# Mutations in a minibinder designed against a Nitrospira VapC toxin

The target is a VapC family toxin of a type II toxin-antitoxin system from Nitrospira.

Target sequence: MTGLDTKVLVRYLVQDAPAKSKAATQLIEKQCSQENPGFLNHLVLCETLWILEGCYRQTKETLVKTIEHVLRVAQLRVEDPQLVWQALDDYRKSRADFADHLLSRMNGGHDCTTTVTFDRDAGKSPGFSLLQ

Starting binder sequence: MERIMRKLEETVRRLREAVERGERGSPFDAYEELMDSLSPEERREFRRMLGDKEKRREAFRVFQEYAEYLSGKSYFIAAGALEEQ

Co-folded model of the target and the binder:
């Protein structure tokens, strides 16, 4: 199983740098498989969404579809995919970032009844408590 | 962090100069080259900065200005935000 960093995932998804994007595609689609997948951790997912939003101005709708796509690629294995699906569903219903909801779900998996935050958007969401 | 933001602005300046000389650029180049220029400690600081929504917005402004600059070099800026060259 091969770990993939943010640069590889971004070049694969965006396809705007011919040589690098071709290399990323060859790795994921030709060398990775369901039996020997490319592994994506939560840090890479969050950083990828920040890049797509910040550098490529992608909308929330597109960011959601991107994560859904990544979760369905047979050649890719996402860290704790049930947690990611839950955070994605939370993200759809909220003004808070995907990373906020992933954090809350991770903490919930460790028997946290709430996650305390200074972030006003996150603090309005289920699973958070606002600290003012 | 002022130091990291200064490095980001310097990175974008160099990338714009390369594009003015005829090199092709992509919006992700700014992020990639910044990260390559940072020490491990600076990368950790930058990632913490991105976790803070106010600081992330400031960094995004610089990235988005560069993306807009790249779109302007095409003379025919696409209406859709998903296709930037």
């Amino acid at each position: 199983m091969t770990g993939l960093d943010t640069k590889v995932l971004v070049r694969y998804l965006v396809q705007d740098a011919p040589a690098k994007s071709k290399a990323a595609t060859q790795l994921i689609e030709k060398q990775c498989s369901q039996e020997n997948p490319g592994f994506l951790n939560h840090l890479v997912l969050c950083e990828t969404l920040w890049i797509l939003e910040g550098c490529y101005r992608q909308t929330k709708e597109t960011l959601v579809k991107t994560i859904e796509h990544v979760l369905r690629v047979a050649q890719l294995r996402v860290e704790d995919p049930q947690l990611v699906w839950q955070a994605l569903d939370d993200y759809r219903k909220s003004r808070a970032d995907f990373a906020d909801h992933l954090l809350s779900r991770m903490n919930g998996g460790h028997d946290c009844t709430t996650t305390v935050t200074f972030d006003r958007d996150a603090g309005k969401s289920p699973g958070f408590s606002l600290l003012q | 962090m002022e130091r990291i933001m200064r490095k980001l602005e310097e990175t974008v300046r160099r990338l714009r100069e390369a594009v003015e000389r005829g090199e092709r650029g992509s919006p992700f180049d700014a992020y990639e080259e910044l990260m390559d220029s940072l020490s491990p400690e600076e990368r950790r600081e930058f990632r913490r900065m991105l976790g803070d929504k106010e600081k992330r917005r400031e960094a995004f402004r610089v990235f988005q200005e560069y993306a807009e600059y790249l779109s302007g070099k095409s003379y025919f800026i696409a209406a859709g935000a998903l296709e930037e060259q």

All structures and outcomes described here are computed predictions, not experimental measurements.

1. Leucine in place of the binder's Ser26 is predicted to weaken binding relative to the starting design. This loop serine hydrogen-bonds to target Arg11, whereas leucine has no hydroxyl and rests against target Asp16 and Ala17. Binder Tyr75 and Ile77 also gain contacts, but these apparently do not make up for the lost bond.

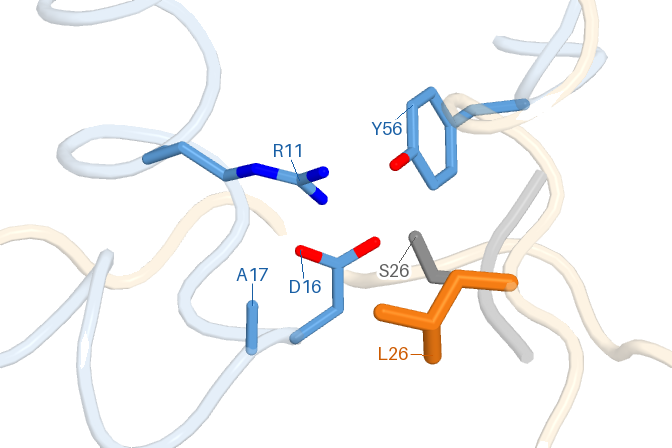
Leucine in place of binder Ser26, near target Arg11, Asp16, Ala17 and Tyr56, with the old side chain gray, the new one orange and target residues blue. In every panel, a dashed line is a polar contact in that particular model; only those that persist from model to model count as bonds in the text.

2. With serine in place of binder Arg47, predicted binding is reduced. The arginine, in the third helix, forms a salt bridge with target Glu47. Serine is short and uncharged and makes no lasting contact, which suggests that the charge pair is useful.

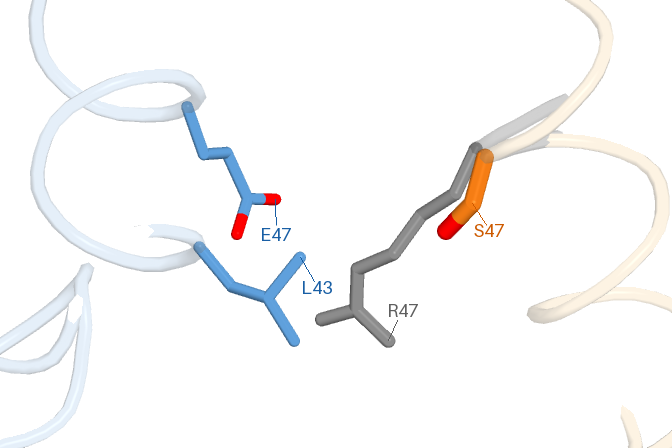
Serine in place of binder Arg47, with target Leu43 and Glu47.

3. Asparagine in place of binder Phe28, together with leucine in place of Glu84, is predicted to be very damaging. Phe28, in the second helix, lies against target Lys7, Val10, Arg11, Ile51 and Tyr56, and also makes a backbone hydrogen bond with Tyr56. Binder Glu84 has no stable contact. The variant cannot be placed reliably on the target. Loss of the ring is the likelier cause, although the mutations are not separated.

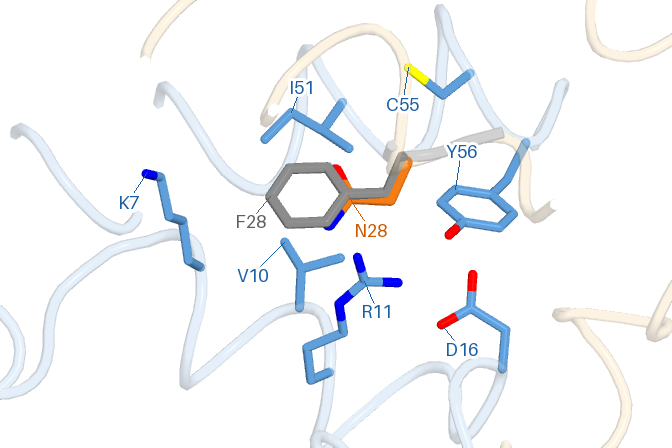
Asparagine in place of binder Phe28, with target Lys7, Val10, Arg11, Asp16, Ile51, Cys55 and Tyr56.

4. Isoleucine in place of binder Leu82 leaves predicted binding essentially unchanged. Neither side chain engages the target consistently from this fifth-helix position, and leucine is kept.

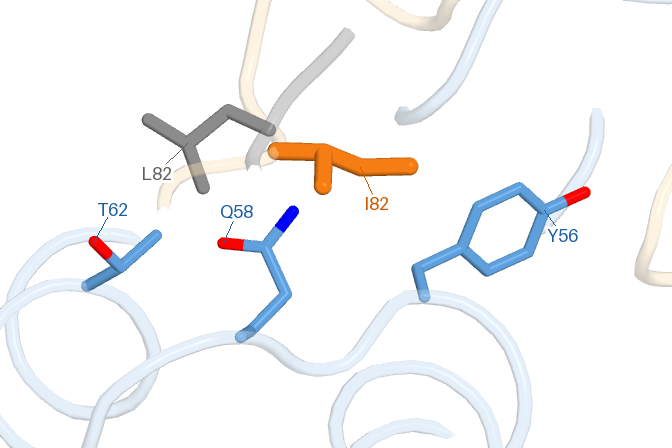
Isoleucine in place of binder Leu82, with target Tyr56, Gln58 and Thr62.

5. Leucine in place of binder Arg56 comes out behind in the prediction. From the fourth helix, the arginine lies against target Trp50 and pairs with target Asp97. Leucine only grazes Asp97, and probably lacks the reach and charge that this site favors.

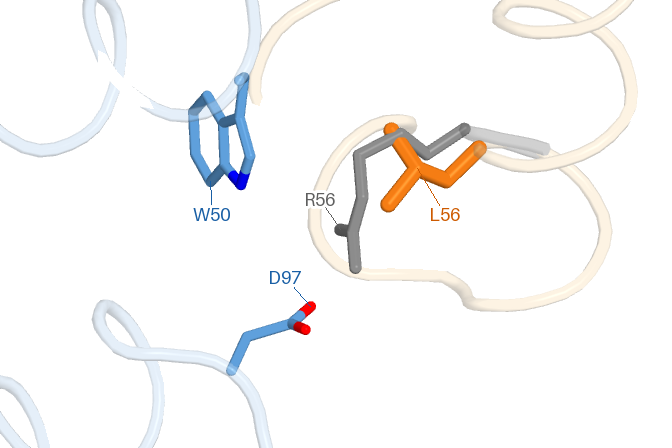
Leucine in place of binder Arg56, with target Trp50 and Asp97.

6. Serine in place of binder Leu82 is predicted to be tolerated, with no clear gain. Like leucine and isoleucine, it makes no persistent target contact, so side-chain size and polarity seem to matter little here in this design. The starting sequence remains the best design so far.

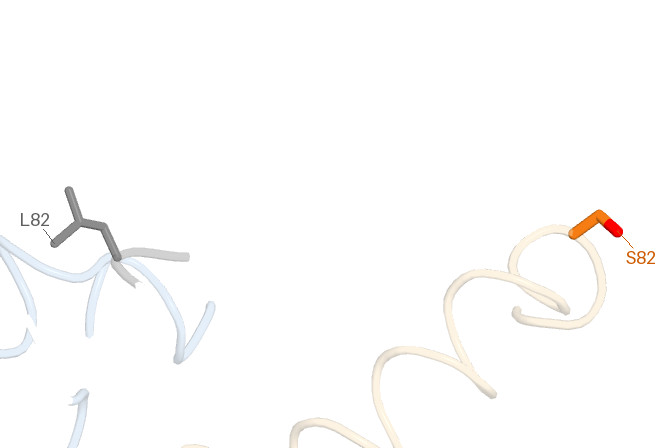
Serine in place of binder Leu82, with the old binder laid onto the new pose and no target residue near enough to draw.

7. Tryptophan in place of binder Tyr31 is predicted to be helpful. The tyrosine, in the second helix, lies against target Glu47 and Ile51 and hydrogen-bonds to Glu47. Tryptophan covers the same residues without that bond, while binder Arg47 gains contact with target Leu43. The larger ring may fill the space better. This variant becomes the best design so far.

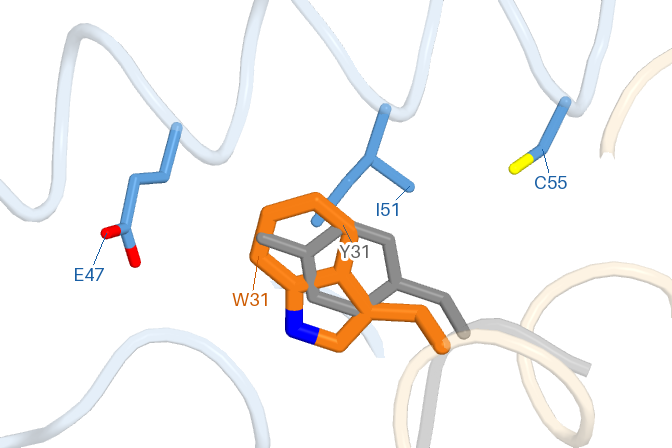
Tryptophan in place of binder Tyr31, with target Glu47, Ile51 and Cys55.

8. Lysine in place of binder Phe28, with tyrosine in place of Glu32, falls far behind in the prediction, and no dependable binding arrangement emerges. Besides the Phe28 ring, the variant gives up a glutamate that lies against target Lys7 and forms salt bridges with target Arg11 and Lys20. It also brings positive charge to a basic patch. Either mutation could be responsible.

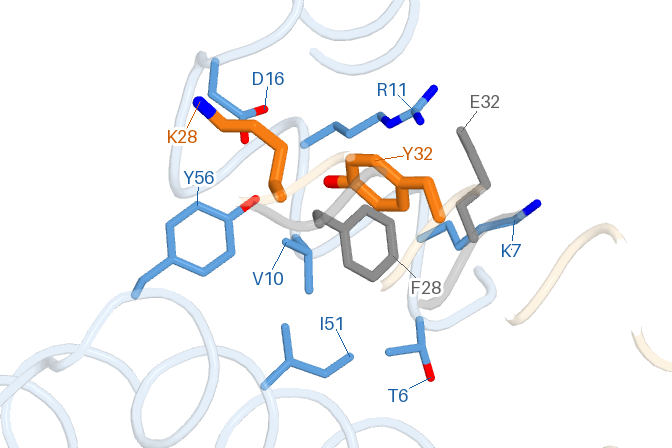
Lysine in place of binder Phe28 and tyrosine in place of Glu32, with target Thr6, Lys7, Val10, Arg11, Asp16, Ile51 and Tyr56.

9. Tryptophan in place of binder Phe28 is predicted to be severely harmful. This mutation alone leaves the binder's position uncertain. Aromatic character is evidently not enough, and the site around target Val10, Ile51 and Tyr56 may be shaped closely to a phenyl ring.

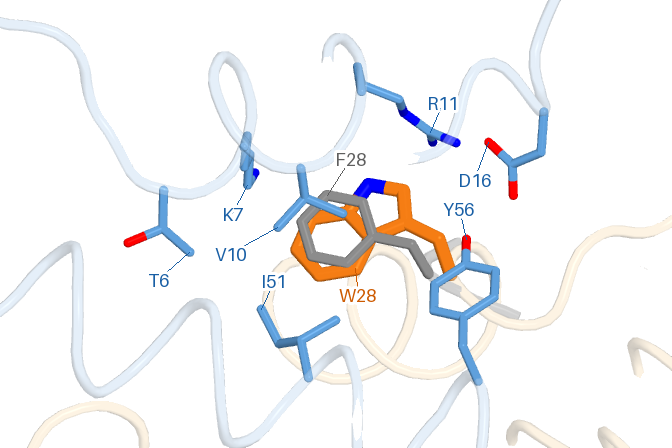
Tryptophan in place of binder Phe28, with target Thr6, Lys7, Val10, Arg11, Asp16, Ile51 and Tyr56.

10. With methionine in place of binder Pro27, predicted binding is greatly reduced. Both residues touch target Cys55 and Tyr56 from the start of the second helix. However, binder Phe28 loses its packing against target Tyr56, and binder Arg47 leaves target Leu43. New hydrogen bonds, from binder Ser26 to target Asp16 and binder Glu84 to target His69, do not compensate. The compact, rigid proline may help position Phe28.

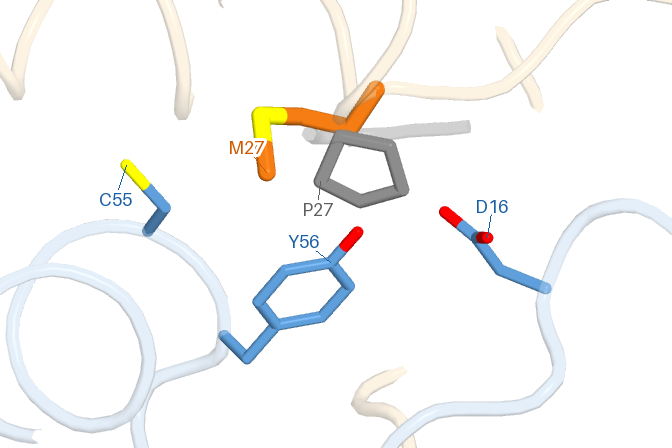
Methionine in place of binder Pro27, with target Asp16, Cys55 and Tyr56.

11. Leucine in place of binder Ala67 is predicted to strengthen binding. Alanine, in the fourth helix, scarcely reaches target Cys55, whereas leucine extends to target Tyr56 and Arg57, plausibly covering the ring of one and the aliphatic stem of the other. Binder Ser26 gains a hydrogen bond to target Asp16, while binder Arg47 and Arg56 lose their packing against target Leu43 and Trp50, respectively. Leu67 is carried forward with Trp31.

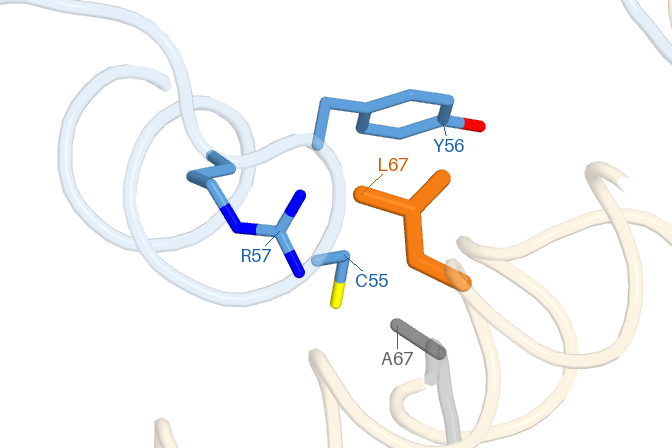
Leucine in place of binder Ala67, with target Cys55, Tyr56 and Arg57.

12. Arginine in place of binder Phe28 is predicted to weaken binding greatly. Again the model finds no reliable placement. A flexible cation probably suits neither the nonpolar surface of target Val10 and Ile51 nor the neighboring charges of Lys7 and Arg11.

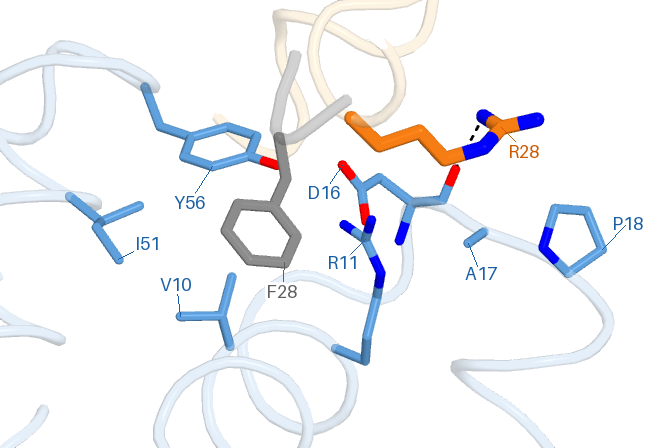
Arginine in place of binder Phe28, with target Val10, Arg11, Asp16, Ala17, Pro18, Ile51 and Tyr56.

13. Serine in place of binder Leu67 is predicted to be harmful. It hydrogen-bonds to the backbone of target Cys55 but gives up the packing against Tyr56 and Arg57. Binder Arg56 returns to target Trp50, and binder Ser26 loses its bond to target Asp16. Taken with alanine, this suggests that position 67 benefits from nonpolar bulk.

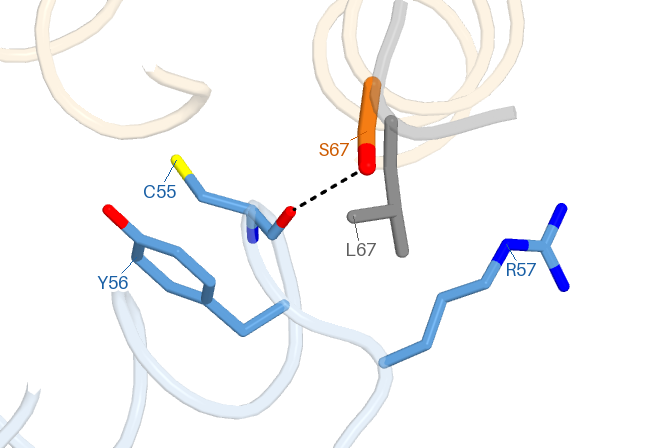
Serine in place of binder Leu67, with target Cys55, Tyr56 and Arg57.

14. Methionine in place of binder Pro27, combined with valine in place of Gly51, is predicted to be strongly damaging. Methionine still touches target Cys55 and Tyr56, and valine, like glycine, only brushes target Trp50 from the third helix. The binder shifts and gains some fourth-helix contacts, but Phe28 loses both its packing and its backbone bond with target Tyr56, and Trp31 leaves target Trp50. Methionine alone is already harmful in variant 10, so the effect of valine is unclear.

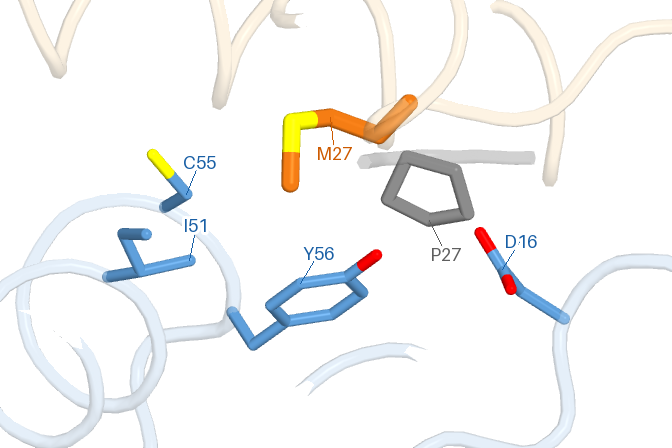
Methionine in place of binder Pro27, with target Asp16, Ile51, Cys55 and Tyr56.

15. Phenylalanine in place of binder Pro27 comes out far behind in the prediction. No trustworthy complex is obtained. As with methionine, a larger side chain replaces the backbone-constraining proline beside target Cys55 and Tyr56, so crowding, altered backbone geometry or both may be involved.

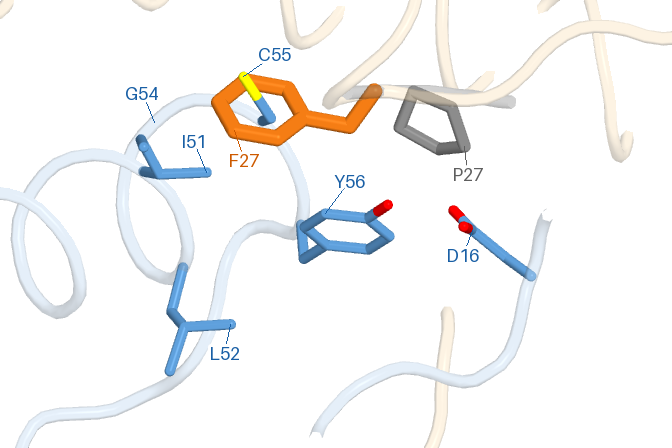
Phenylalanine in place of binder Pro27, with the variant laid onto the earlier design's pose beside target Asp16, Ile51, Leu52, Gly54, Cys55 and Tyr56.

16. With valine in place of binder Trp31 and glutamate in place of Gln64, predicted binding is sharply reduced. In the best design so far, Trp31 spans target Trp50, Ile51 and Cys55; valine reaches only Cys55. Gln64, in the fourth helix, hydrogen-bonds to the backbone of target Glu53 and Gly54. Glutamate, lacking the amide donor, loses these bonds but stays against target Arg57. Binder Phe60 and Glu68 also lose packing, while Arg24 and Arg56 gain contacts. The loss cannot be assigned to either mutation alone.

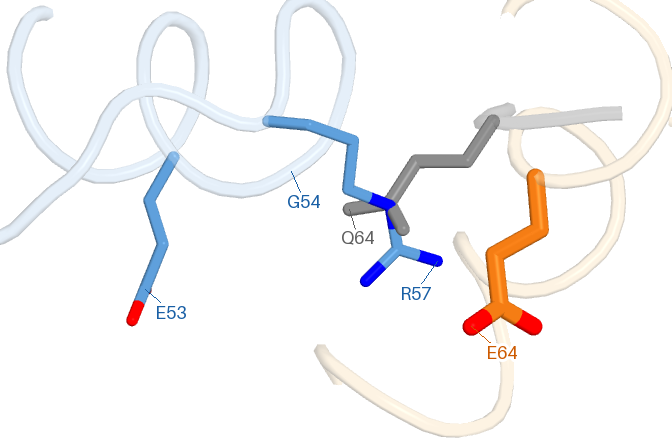
Glutamate in place of binder Gln64, with target Glu53, Gly54 and Arg57.

17. Leucine in place of binder Phe60 is predicted to be very harmful. The fourth-helix phenylalanine lies across target Trp50, Glu53 and Gly54. Leucine no longer reaches Glu53, and binder Gln64 loses its bond to the target's Gly54 backbone. A flat ring probably fits better over the surface that glycine leaves open.

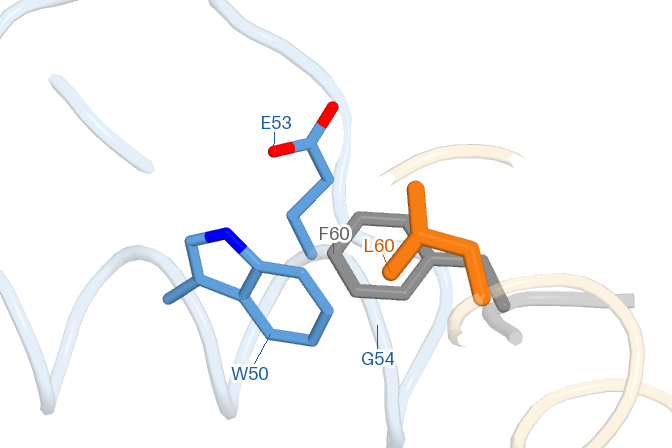
Leucine in place of binder Phe60, with target Trp50, Glu53 and Gly54.

18. With threonine in place of binder Ser26 and lysine in place of Arg56, predicted binding is improved. Threonine keeps the hydrogen bond to target Arg11 and loses the one to Asp16, while lying against Asp16 and now Ala17. Lysine keeps the salt bridge to target Asp97 and adds one to Glu53. Binder Trp31 also gains packing and a hydrogen bond with target Glu47, and binder Leu82 meets target Leu52. Unlike leucine at either position, these mutations preserve the hydroxyl and the positive charge. Their separate contributions are unknown, and both are kept.

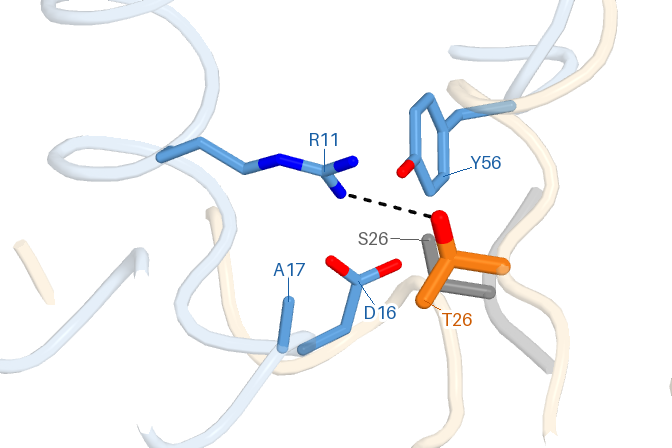
Threonine in place of binder Ser26, with target Arg11, Asp16, Ala17 and Tyr56.

Variant 18 is the best design overall. It carries Thr26, Trp31, Lys56 and Leu67, has a confidently modelled interface, and comes out far ahead of the starting design in the prediction.

Final binder sequence: MERIMRKLEETVRRLREAVERGERGTPFDAWEELMDSLSPEERREFRRMLGDKEKKREAFRVFQEYLEYLSGKSYFIAAGALEEQ

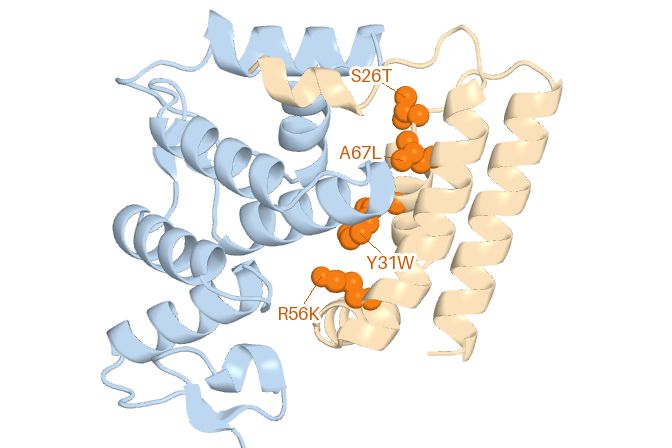
The final complex, with the target pale blue, the binder pale orange and side chains that differ from the start as orange spheres.

The predictions favor a closely fitted nonpolar center on the binder: proline at 27 beside target Cys55 and Tyr56, phenylalanine at 28 against Val10, Ile51 and Tyr56, tryptophan at 31 over Trp50 and Ile51, phenylalanine at 60 over Gly54, and leucine at 67 against Tyr56 and Arg57.

Around this center, they favor a small hydroxyl-bearing residue at binder position 26 for target Arg11, and long cationic side chains at 47 and 56 for target Glu47, Glu53 and Asp97. Binder Asp29, Glu32 and Asp36 complement the basic patch of target Lys7, Arg11 and Lys20, and binder Gln64 bonds to the target backbone, although none of these is tested alone. Position 82 is permissive in the starting design but contacts the target in the final one, where that tolerance may not hold.

The predictions argue most strongly against replacing binder Pro27 or Phe28, even with another aromatic residue, or shrinking Phe60. They also disfavor removing the hydroxyl at 26, the charge at 47 or 56, or the nonpolar bulk at 67.